Biochemist: What surface does this nanobody cover on its target, a G2/M phase-specific E3 ubiquitin-protein ligase-like protein from Perciformes?

Target sequence: MLFEGQADHLIPSTSQVLVQSDLFKMAGRMIGHSFLHGGPPLTGVSPAILHVLLGGSRETATIVLEDVADIDIRETIQLLEMKTSSELTEDQRAVVNQLALSWHLPVLTKANHVWLLQSLLQHAVLGQTSKQMKQLRQGLQDTMLWPLLEARPDVVSVVFPHQSMAKCSAQGMELPTQQSI

Starting nanobody: QVQLQESGGGLVQAGDSLRLSCAASGRTSSVRAMGWFRQAPGKEREFVAGISLRDGSTHYADFVKGRFTISRDNVKNTVYLQMNSLKPEDTAVYYCAAGYFSKFIDQPSMMAYWGQGTQVTVSS

Predicted complex (target, then binder):
Amino acid sequence: MLFEGQADHLIPSTSQVLVQSDLFKMAGRMIGHSFLHGGPPLTGVSPAILHVLLGGSRETATIVLEDVADIDIRETIQLLEMKTSSELTEDQRAVVNQLALSWHLPVLTKANHVWLLQSLLQHAVLGQTSKQMKQLRQGLQDTMLWPLLEARPDVVSVVFPHQSMAKCSAQGMELPTQQSI
Amino acid sequence: QVQLQESGGGLVQAGDSLRLSCAASGRTSSVRAMGWFRQAPGKEREFVAGISLRDGSTHYADFVKGRFTISRDNVKNTVYLQMNSLKPEDTAVYYCAAGYFSKFIDQPSMMAYWGQGTQVTVSS
């Protein structure tokens, strides 16, 4: 599986085997080829991933907890969203601090709480998938879809639809077709 | 907050088997991964085998090649490493480790707790 997580919050798999096999580059080519020839789209990709994939900065990406695919990591980050630093038990603080240290971030303090929450989200979603996004971008750039995406950002929702739109389209409506602009 | 006690090491001949045990005690409710690492003299600590406490999946280093089996006894909070067909190159100190994230089960830097180690020596 090249993408993982929740519907409408899918992110690239962090598997090193998939990265080392260039499978995300192939996926980018397949997405571009499929769109240009009327094939099925990739649905349900996280808006944060799409933002960065298509040239947006990491600093302007809106990352939500649902974008974190791994349940243990998501639950750990959720502690910082739901509780103040003083409300964490000693065990909960230890888990948060171990995750932060694994990504070379400082341990939790009262002063850095909000910053650390955002930094953990950014690392979990964007930091962990940076090689995959580079490959995906290279694959898309190998197709004629890339100049279209650059010229018409509004096409992004057609190329990378929400799961609910694709589900609705499959039930009785034709999928959007490519249009020359 | 979590103590790990290894047992079962020793001196054996090539081709013999050993079973290592690691008993976990203390505040284990957040532990999601347990496993075994080893360190031979002059070498870095390397992953041997691990078990996810969330879904029970097992993970092995490539050099294991089916010779070792990791298992778990939930009632006793104990993890076992059955080592069969031992070779002289398996000689090392074997460490039990526990961590909070099964995703990182093969990374020593992600293990929060370590046992003191048990020596395994395999003579030719």
């Amino acid at each position: 599986m090249l993408f993982e997580g929740q519907a409408d919050h899918l992110i690239p798999s962090t598997s090193q085997v998939l990265v080392q096999s260039d499978l995300f580059k192939m996926a980018g080519r397949m997405i571009g080829h499929s769109f240009l020839h009327g094939g099925p789209p990739l649905t349900g990709v996280s808006p944060a991933i799409l933002h960065v994939l298509l040239g947006g900065s990491r600093e302007t990406a809106t990352i939500v907890l649902e974008d974190v695919a791994d349940i243990d990591i998501r639950e750990t980050i959720q502690l910082l969203e739901m509780k103040t630093s003083s409300e964490l038990t000693e065990d909960q603080r230890a888990v948060v601090n171990q995750l932060a240290l694994s990504w070379h971030l400082p341990v939790l303090t009262k002063a850095n709480h909000v910053w650390l929450l955002q930094s953990l989200l950014q690392h979990a979603v964007l930091g962990q998938t940076s090689k995959q996004m580079k490959q995906l971008r290279q694959g898309l750039q190998d197709t004629m879809l890339w100049p279209l995406l650059e010229a018409r950002p509004d096409v992004v929702s057609v190329v990378f639809p929400h799961q609910s739109m694709a589900k609705c389209s499959a039930q009785g409506m034709e999928l959007p077709t490519q249009q020359s602009i | 907050q979590v103590q790990l006690q290894e047992s079962g090491g020793g001196l054996v001949q090539a081709g013999d088997s050993l079973r290592l045990s690691c008993a976990a005690s203390g505040r284990t409710s957040s532990v999601r991964a347990m496993g075994w690492f080893r360190q031979a003299p002059g070498k870095e600590r390397e992953f041997v085998a691990g078990i996810s406490l969330r879904d029970g999946s097992t993970h092995y280093a490539d050099f294991v090649k089916g010779r070792f089996t990791i298992s778990r006894d939930n009632v006793k909070n104990t993890v076992y490493l059955q080592m069969n067909s031992l070779k002289p190159e398996d000689t090392a100190v074997y460490y039990c480790a526990a961590g909070y994230f099964s995703k990182f089960i093969d990374q020593p830097s992600m293990m929060a707790y370590w046992g003191q180690g048990t020596q395994v020596t395999v003579s030719s």

Structural biologist: A mostly helical patch. One stretch of the target carries Ile71, Asp72, Ile73, Glu75 and Thr76, and another runs from Asp91 to Ser102, with loop residues Thr14 and Asp70 alongside. Numbering is sequential, not by an antibody scheme. Every structure and outcome here is a computed prediction, with no assay behind it.

Biochemist: The first candidate has arginine in place of the nanobody's Asp106, a CDR3 residue with no steady target contact. What happens?

Structural biologist: The swap is predicted to be beneficial and is carried forward. Arginine makes no lasting contact either, so contacts don't explain it. A more positive nanobody may suit this acidic patch.

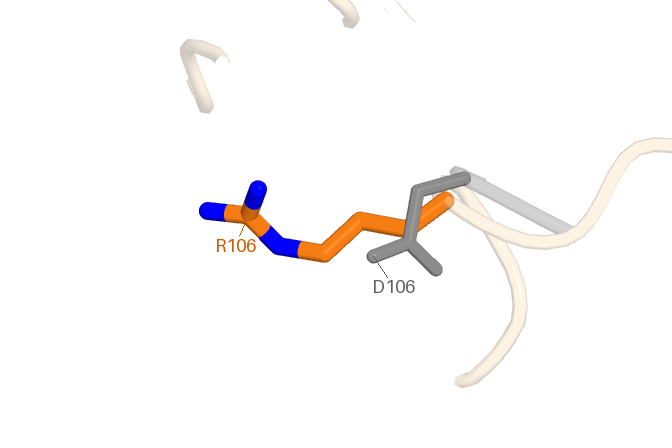
Arginine in place of Asp106, with no target residue near enough to draw; close-ups show old side chains gray, new ones orange and target residues blue. Here and below, any dashes link polar atoms that lie close in one sampled model; the text follows the consensus of the predictions, so the two can differ.

Biochemist: What about alanine in place of CDR3's Ser102, which only grazes the target's Asp72?

Structural biologist: It is predicted to be neutral, so serine stays. Alanine hydrogen-bonds to Asp72 through its backbone, which needs no particular side chain.

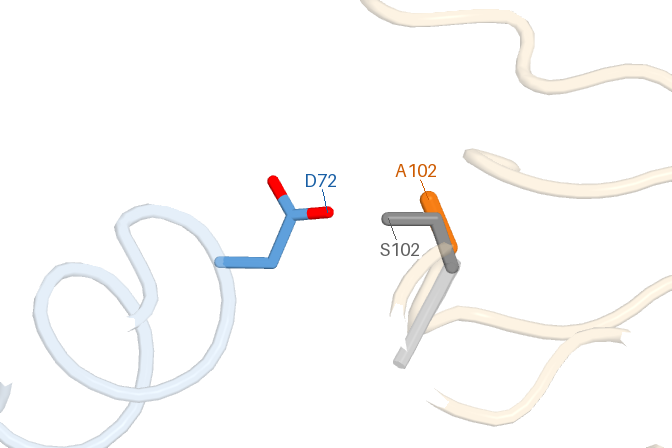
Alanine in place of the nanobody's Ser102, with target Asp72.

Biochemist: In CDR2, Arg54 rests against the target's Ile71 and forms salt bridges with Asp72 and Glu75. How does lysine fare in its place?

Structural biologist: It is a far poorer predicted binder, with no reliable placement on the target. Lysine keeps the charge, so arginine's reach and broad guanidinium group probably matter for spanning those carboxylates.

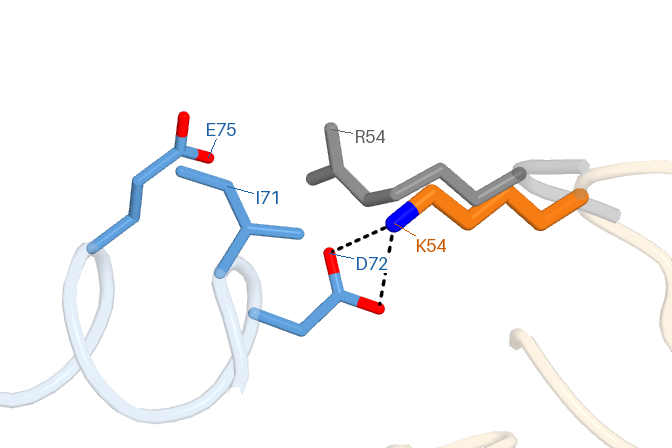
Lysine in place of Arg54, with target Ile71, Asp72 and Glu75.

Biochemist: Next come threonine in place of Phe101 and asparagine in place of Ser102, both in CDR3. The phenylalanine nestles against the target's Asp72, Ile73, Thr76, Val95 and Leu99, while the serine brushes Asp72.

Structural biologist: The calculation strongly disfavors the pair and yields no trustworthy complex. Losing a large ring between the helices is a plausible cause, but the swaps' effects can't be separated.

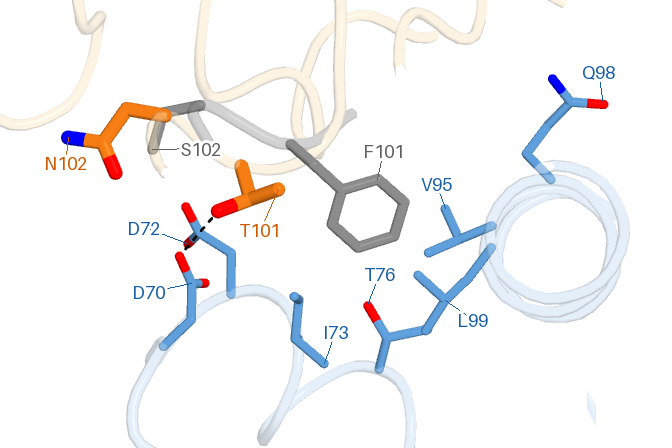
Threonine in place of Phe101 and asparagine in place of the nanobody's Ser102, with target residues including Asp72, Ile73 and Leu99.

Biochemist: And methionine in place of that same Phe101, with leucine in place of Lys103? That CDR3 lysine lies against the target's Thr14 and Asp70, hydrogen-bonding to Thr14.

Structural biologist: This candidate comes out far behind in the prediction, and its position is uncertain. Flexible methionine may not stand in for a flat ring, and leucine lacks lysine's polar tip. Either or both could be responsible.

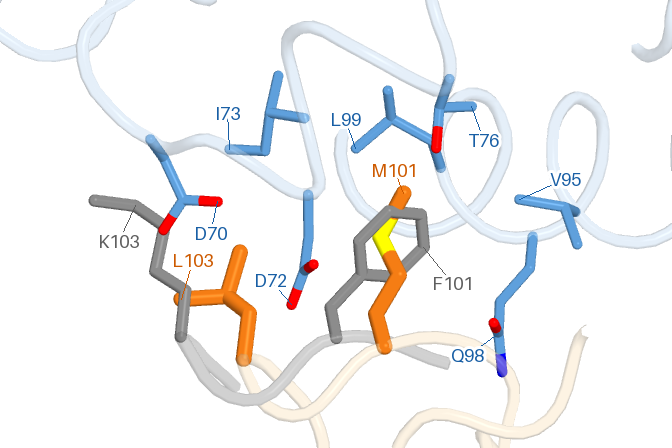
Methionine in place of Phe101 and leucine in place of Lys103, with target residues including Asp70, Ile73 and Leu99.

Biochemist: In CDR1, take tyrosine in place of Ser30 and histidine in place of Arg32. The serine skims the target's Asp91 and Val95, and the arginine presses against Asp72 in a salt bridge.

Structural biologist: Together they are expected to enhance affinity, giving the best design so far. Tyr30 lies against Asp91, Gln92 and Val95 and hydrogen-bonds to Gln92. His32 stays against Asp72 with a hydrogen bond, and the nanobody's Ser102 now bonds to Asp72 through both backbone and side chain. Tyrosine plausibly covers surface that serine couldn't reach, though neither swap can take the credit alone.

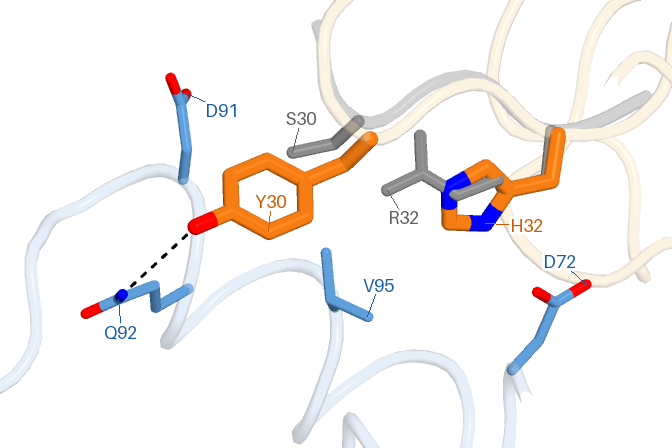
Tyrosine in place of Ser30 and histidine in place of Arg32, with target Asp72, Asp91, Gln92 and Val95.

Biochemist: CDR3's Tyr100 sits on the target's Ala94, Val95 and Gln98. What does leucine do in its place?

Structural biologist: It is predicted to be highly deleterious, leaving no dependable binding arrangement. Leucine is hydrophobic too, so this helix face seems to need something more, perhaps a broad ring.

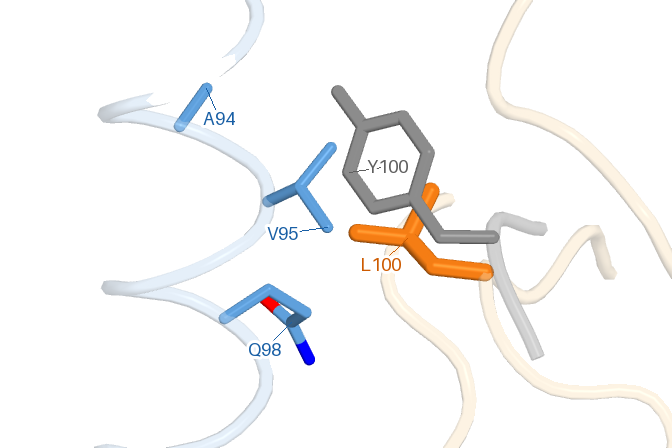
Leucine in place of Tyr100, with target Ala94, Val95 and Gln98.

Biochemist: How about lysine in place of Arg27, the CDR1 residue lying against the target's Asp91 in a salt bridge?

Structural biologist: The prediction is essentially unchanged, and arginine stays. Lysine still touches Asp91 but loses the bridge, suggesting that this pairing contributes little.

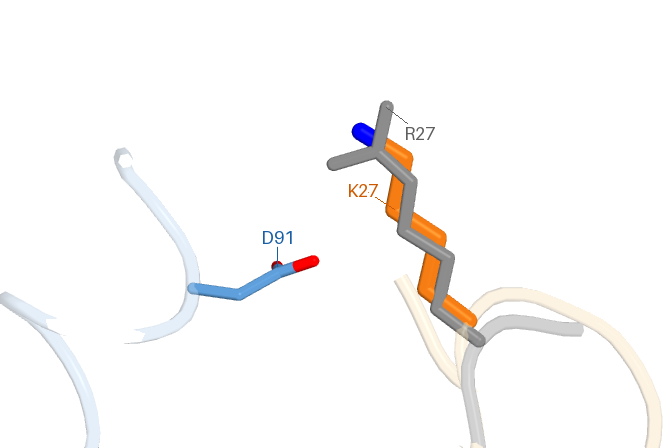
Lysine in place of Arg27, with target Asp91.

Biochemist: Suppose lysine goes in place of the nanobody's Tyr30, which covers the target's Asp91, Gln92 and Val95 and hydrogen-bonds to Gln92.

Structural biologist: That is expected to reduce affinity. Lysine keeps only Val95. Elsewhere, the nanobody's Arg54 loses Ile71 and Glu75, while its Lys103 gains a salt bridge to the target's Glu4, among other shifts. A slender chain probably covers this spot less well than a ring, letting the nanobody settle differently.

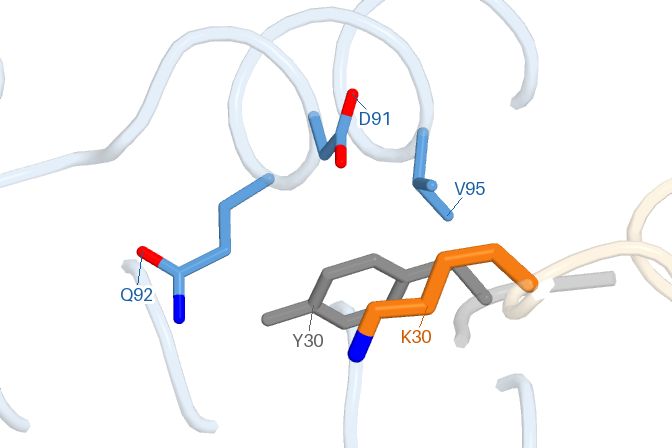
Lysine in place of Tyr30, with target Asp91, Gln92 and Val95.

Biochemist: What of leucine in place of the nanobody's Lys103 by itself? The lysine has its hydrogen bond to the target's Thr14 and its contact with Asp70.

Structural biologist: The candidate is a poorer predicted binder. Leucine only brushes the target's Thr14, Asp70, Ile73 and Gln128. The nanobody's Ser102 loses its bonds to Asp72, although its Phe104 picks up the target's Trp103. These polar loop residues apparently prefer a long partner that can donate hydrogen bonds.

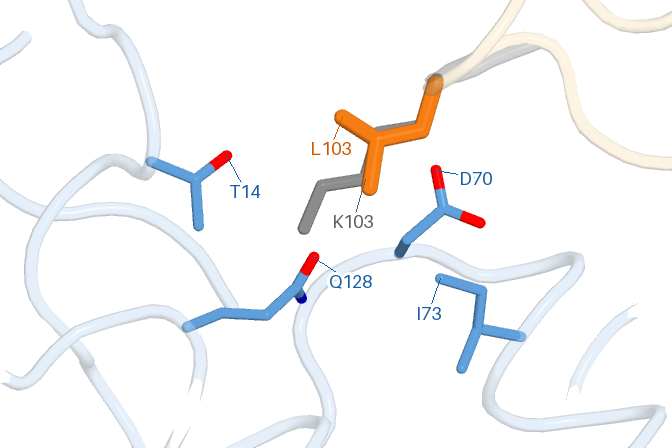
Leucine in place of Lys103, with target Thr14, Asp70, Ile73 and Gln128.

Biochemist: The nanobody's Ser102 bonds to the target's Asp72 through backbone and hydroxyl. What if threonine takes its place?

Structural biologist: The calculation shows no real preference, so serine remains. Only the backbone bond survives, which suggests the side-chain bond is dispensable.

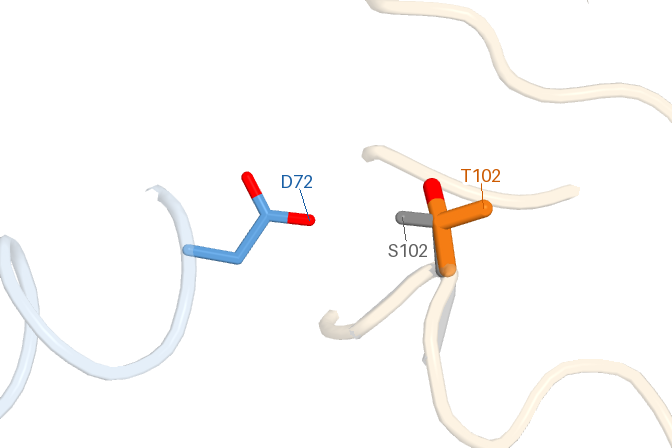
Threonine in place of the nanobody's Ser102, with target Asp72.

Biochemist: Now glycine in place of the nanobody's Arg54, which touches the target's Ile71 and pairs with Asp72 and Glu75.

Structural biologist: Predicted affinity falls sharply. Glycine makes no steady contact, the nanobody's His32 and Ser102 each lose a hydrogen bond to Asp72, and Phe101 leaves Val95. Lys103 does reach the target's Glu4. The arginine seems to hold neighboring loops in position as well as making its own contacts.

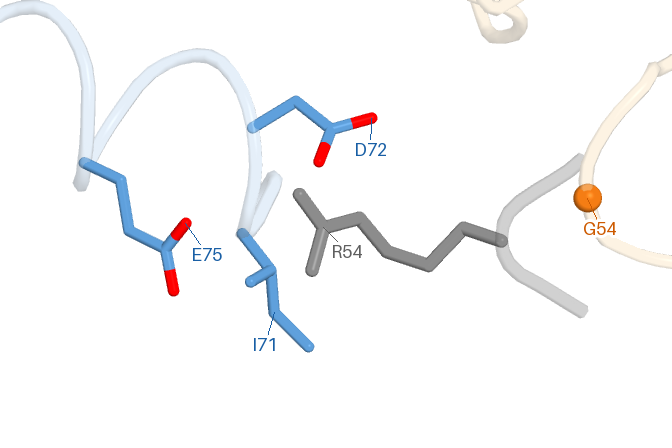
Glycine in place of Arg54, with target Ile71, Asp72 and Glu75.

Biochemist: And glycine in place of the nanobody's Ser102, with its bonds to the target's Asp72?

Structural biologist: It comes out about level in the prediction and isn't kept. The backbone bond persists without a side chain, consistent with the main chain doing the work.

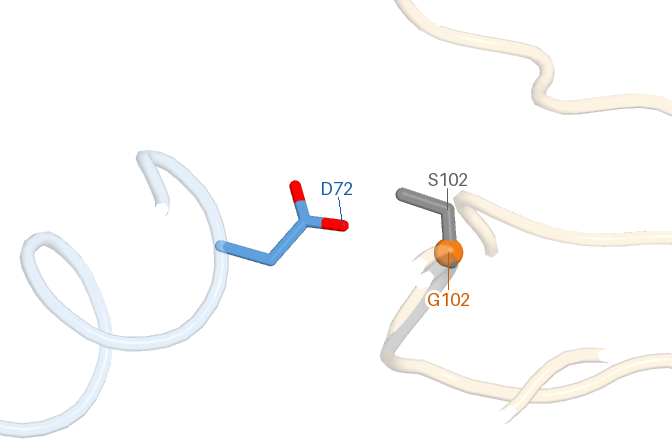
Glycine in place of the nanobody's Ser102, with target Asp72.

Biochemist: What about methionine in place of the nanobody's Arg54, beside the target's Ile71, Asp72 and Glu75?

Structural biologist: It is heavily disfavored by the calculation, with no credible docking. Methionine has length but cannot form salt bridges. Taken with lysine and glycine, this suggests that neither charge nor bulk alone replaces the guanidinium.

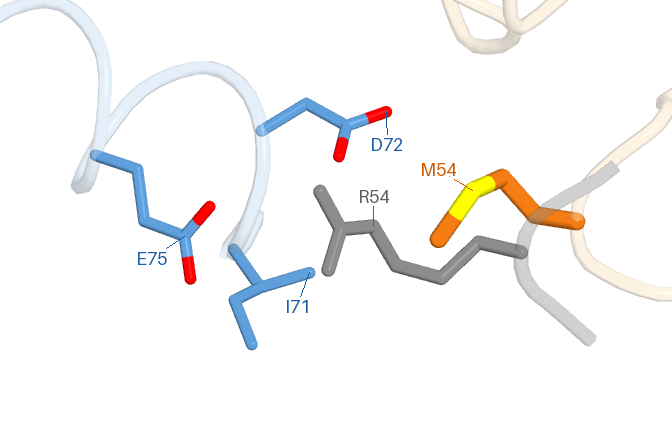
Methionine in place of Arg54, with target Ile71, Asp72 and Glu75.

Biochemist: Alanine in place of the nanobody's Ser102 comes up again, now with Tyr30 and His32 present and the serine hydrogen-bonded to the target's Asp72.

Structural biologist: This time it is a better predicted binder and becomes the best design so far. The backbone bond remains, the nanobody's Arg54 now also presses against Asp72, and Phe101 loses Val95. A methyl group may fit the altered surroundings, but the contacts don't clearly explain the gain.

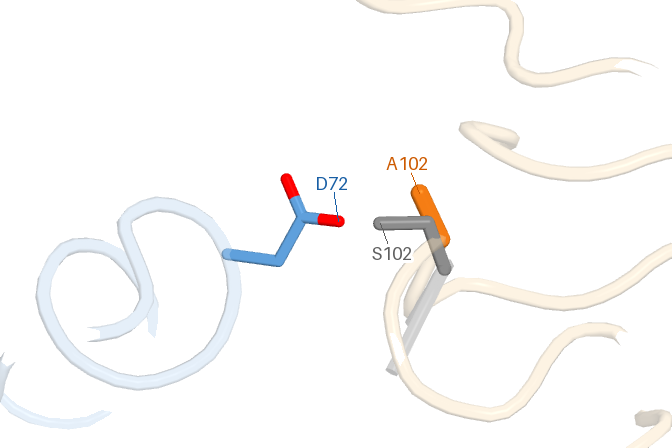
Alanine in place of the nanobody's Ser102, with target Asp72.

Biochemist: In this design, the nanobody's Arg27 lies against the target's Asp91 and forms salt bridges with both it and Glu90. How does lysine do in its place?

Structural biologist: Little change in affinity is expected, so arginine is retained. Lysine keeps the Asp91 contact and bridge but loses Glu90, and the nanobody's Gln1 gains a hydrogen bond to Asp91. Either basic residue seems adequate.

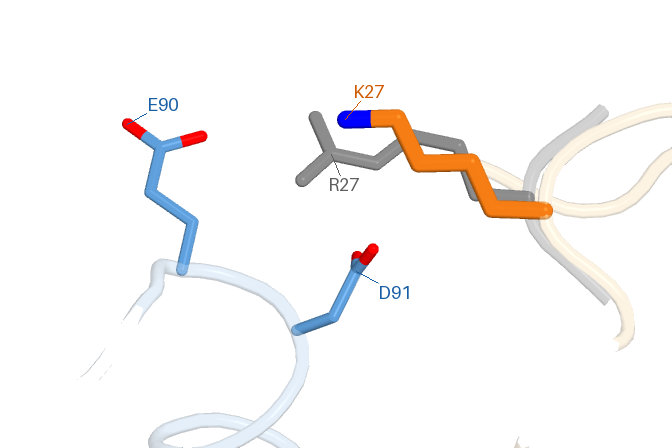
Lysine in place of Arg27, with target Glu90 and Asp91.

Biochemist: And arginine in place of the nanobody's Tyr100, which now rests on the target's Val95 and Gln98?

Structural biologist: That comes out a long way behind in the prediction. Arginine keeps Val95 and hydrogen-bonds to Thr76 but gives up Gln98. The nanobody's Phe101 and Met110 pick up Val95 and Gln98 respectively, yet Arg27 and Tyr30 lose their packing against Asp91, and Tyr30 its bond to Gln92. As with leucine, the missing ring is the likely problem, here apparently unsettling CDR1 too.

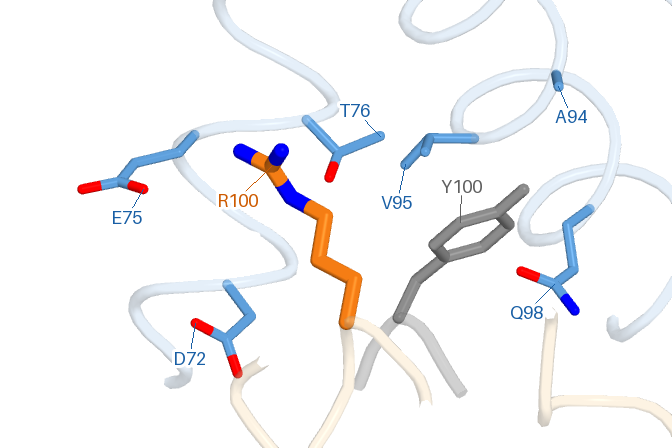
Arginine in place of Tyr100, with target residues including Thr76, Val95 and Gln98.

Biochemist: Which design is best overall?

Structural biologist: The one with tyrosine in place of Ser30, histidine in place of Arg32, alanine in place of Ser102 and arginine in place of Asp106. It is a far better predicted binder than the starting nanobody, with a confidently modelled interface.

Final nanobody: QVQLQESGGGLVQAGDSLRLSCAASGRTSYVHAMGWFRQAPGKEREFVAGISLRDGSTHYADFVKGRFTISRDNVKNTVYLQMNSLKPEDTAVYYCAAGYFAKFIRQPSMMAYWGQGTQVTVSS

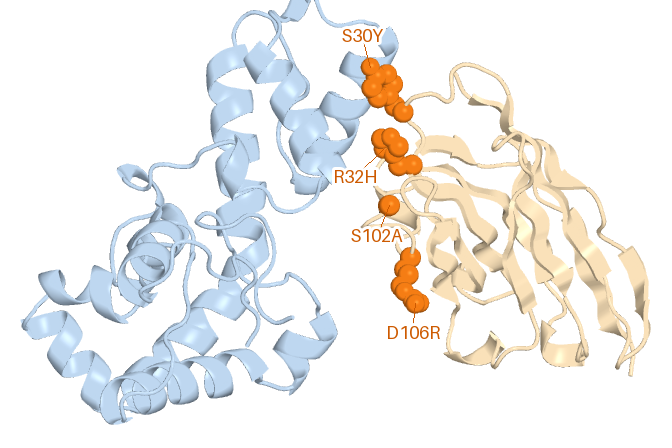
The whole final complex, with the target pale blue, the nanobody pale orange and side chains that differ from the start as orange spheres.

Biochemist: So what does this target want from a binder?

Structural biologist: The predictions favor a polar network around its Asp72, with aromatic rings along the neighboring helix. On the nanobody, that means Arg54 bridging the target's Asp72 and Glu75, Tyr100 on Val95 and Gln98, and Tyr30 over Asp91, Gln92 and Val95. Phe101 against Ile73, Thr76 and Leu99 looks worth keeping, though it changes only in paired swaps. Lys103 suits the target's Thr14 and Asp70.

Nanobody position 102 does well with a small residue whose backbone reaches Asp72, alanine being preferred in the final setting. Position 27 accepts arginine or lysine, and 106 favors arginine over aspartate. His32 fits beside Asp72, but its own contribution is unresolved.

The calculations argue against replacing Arg54, even with lysine, trading either tyrosine for a nonaromatic chain, or putting leucine at 103.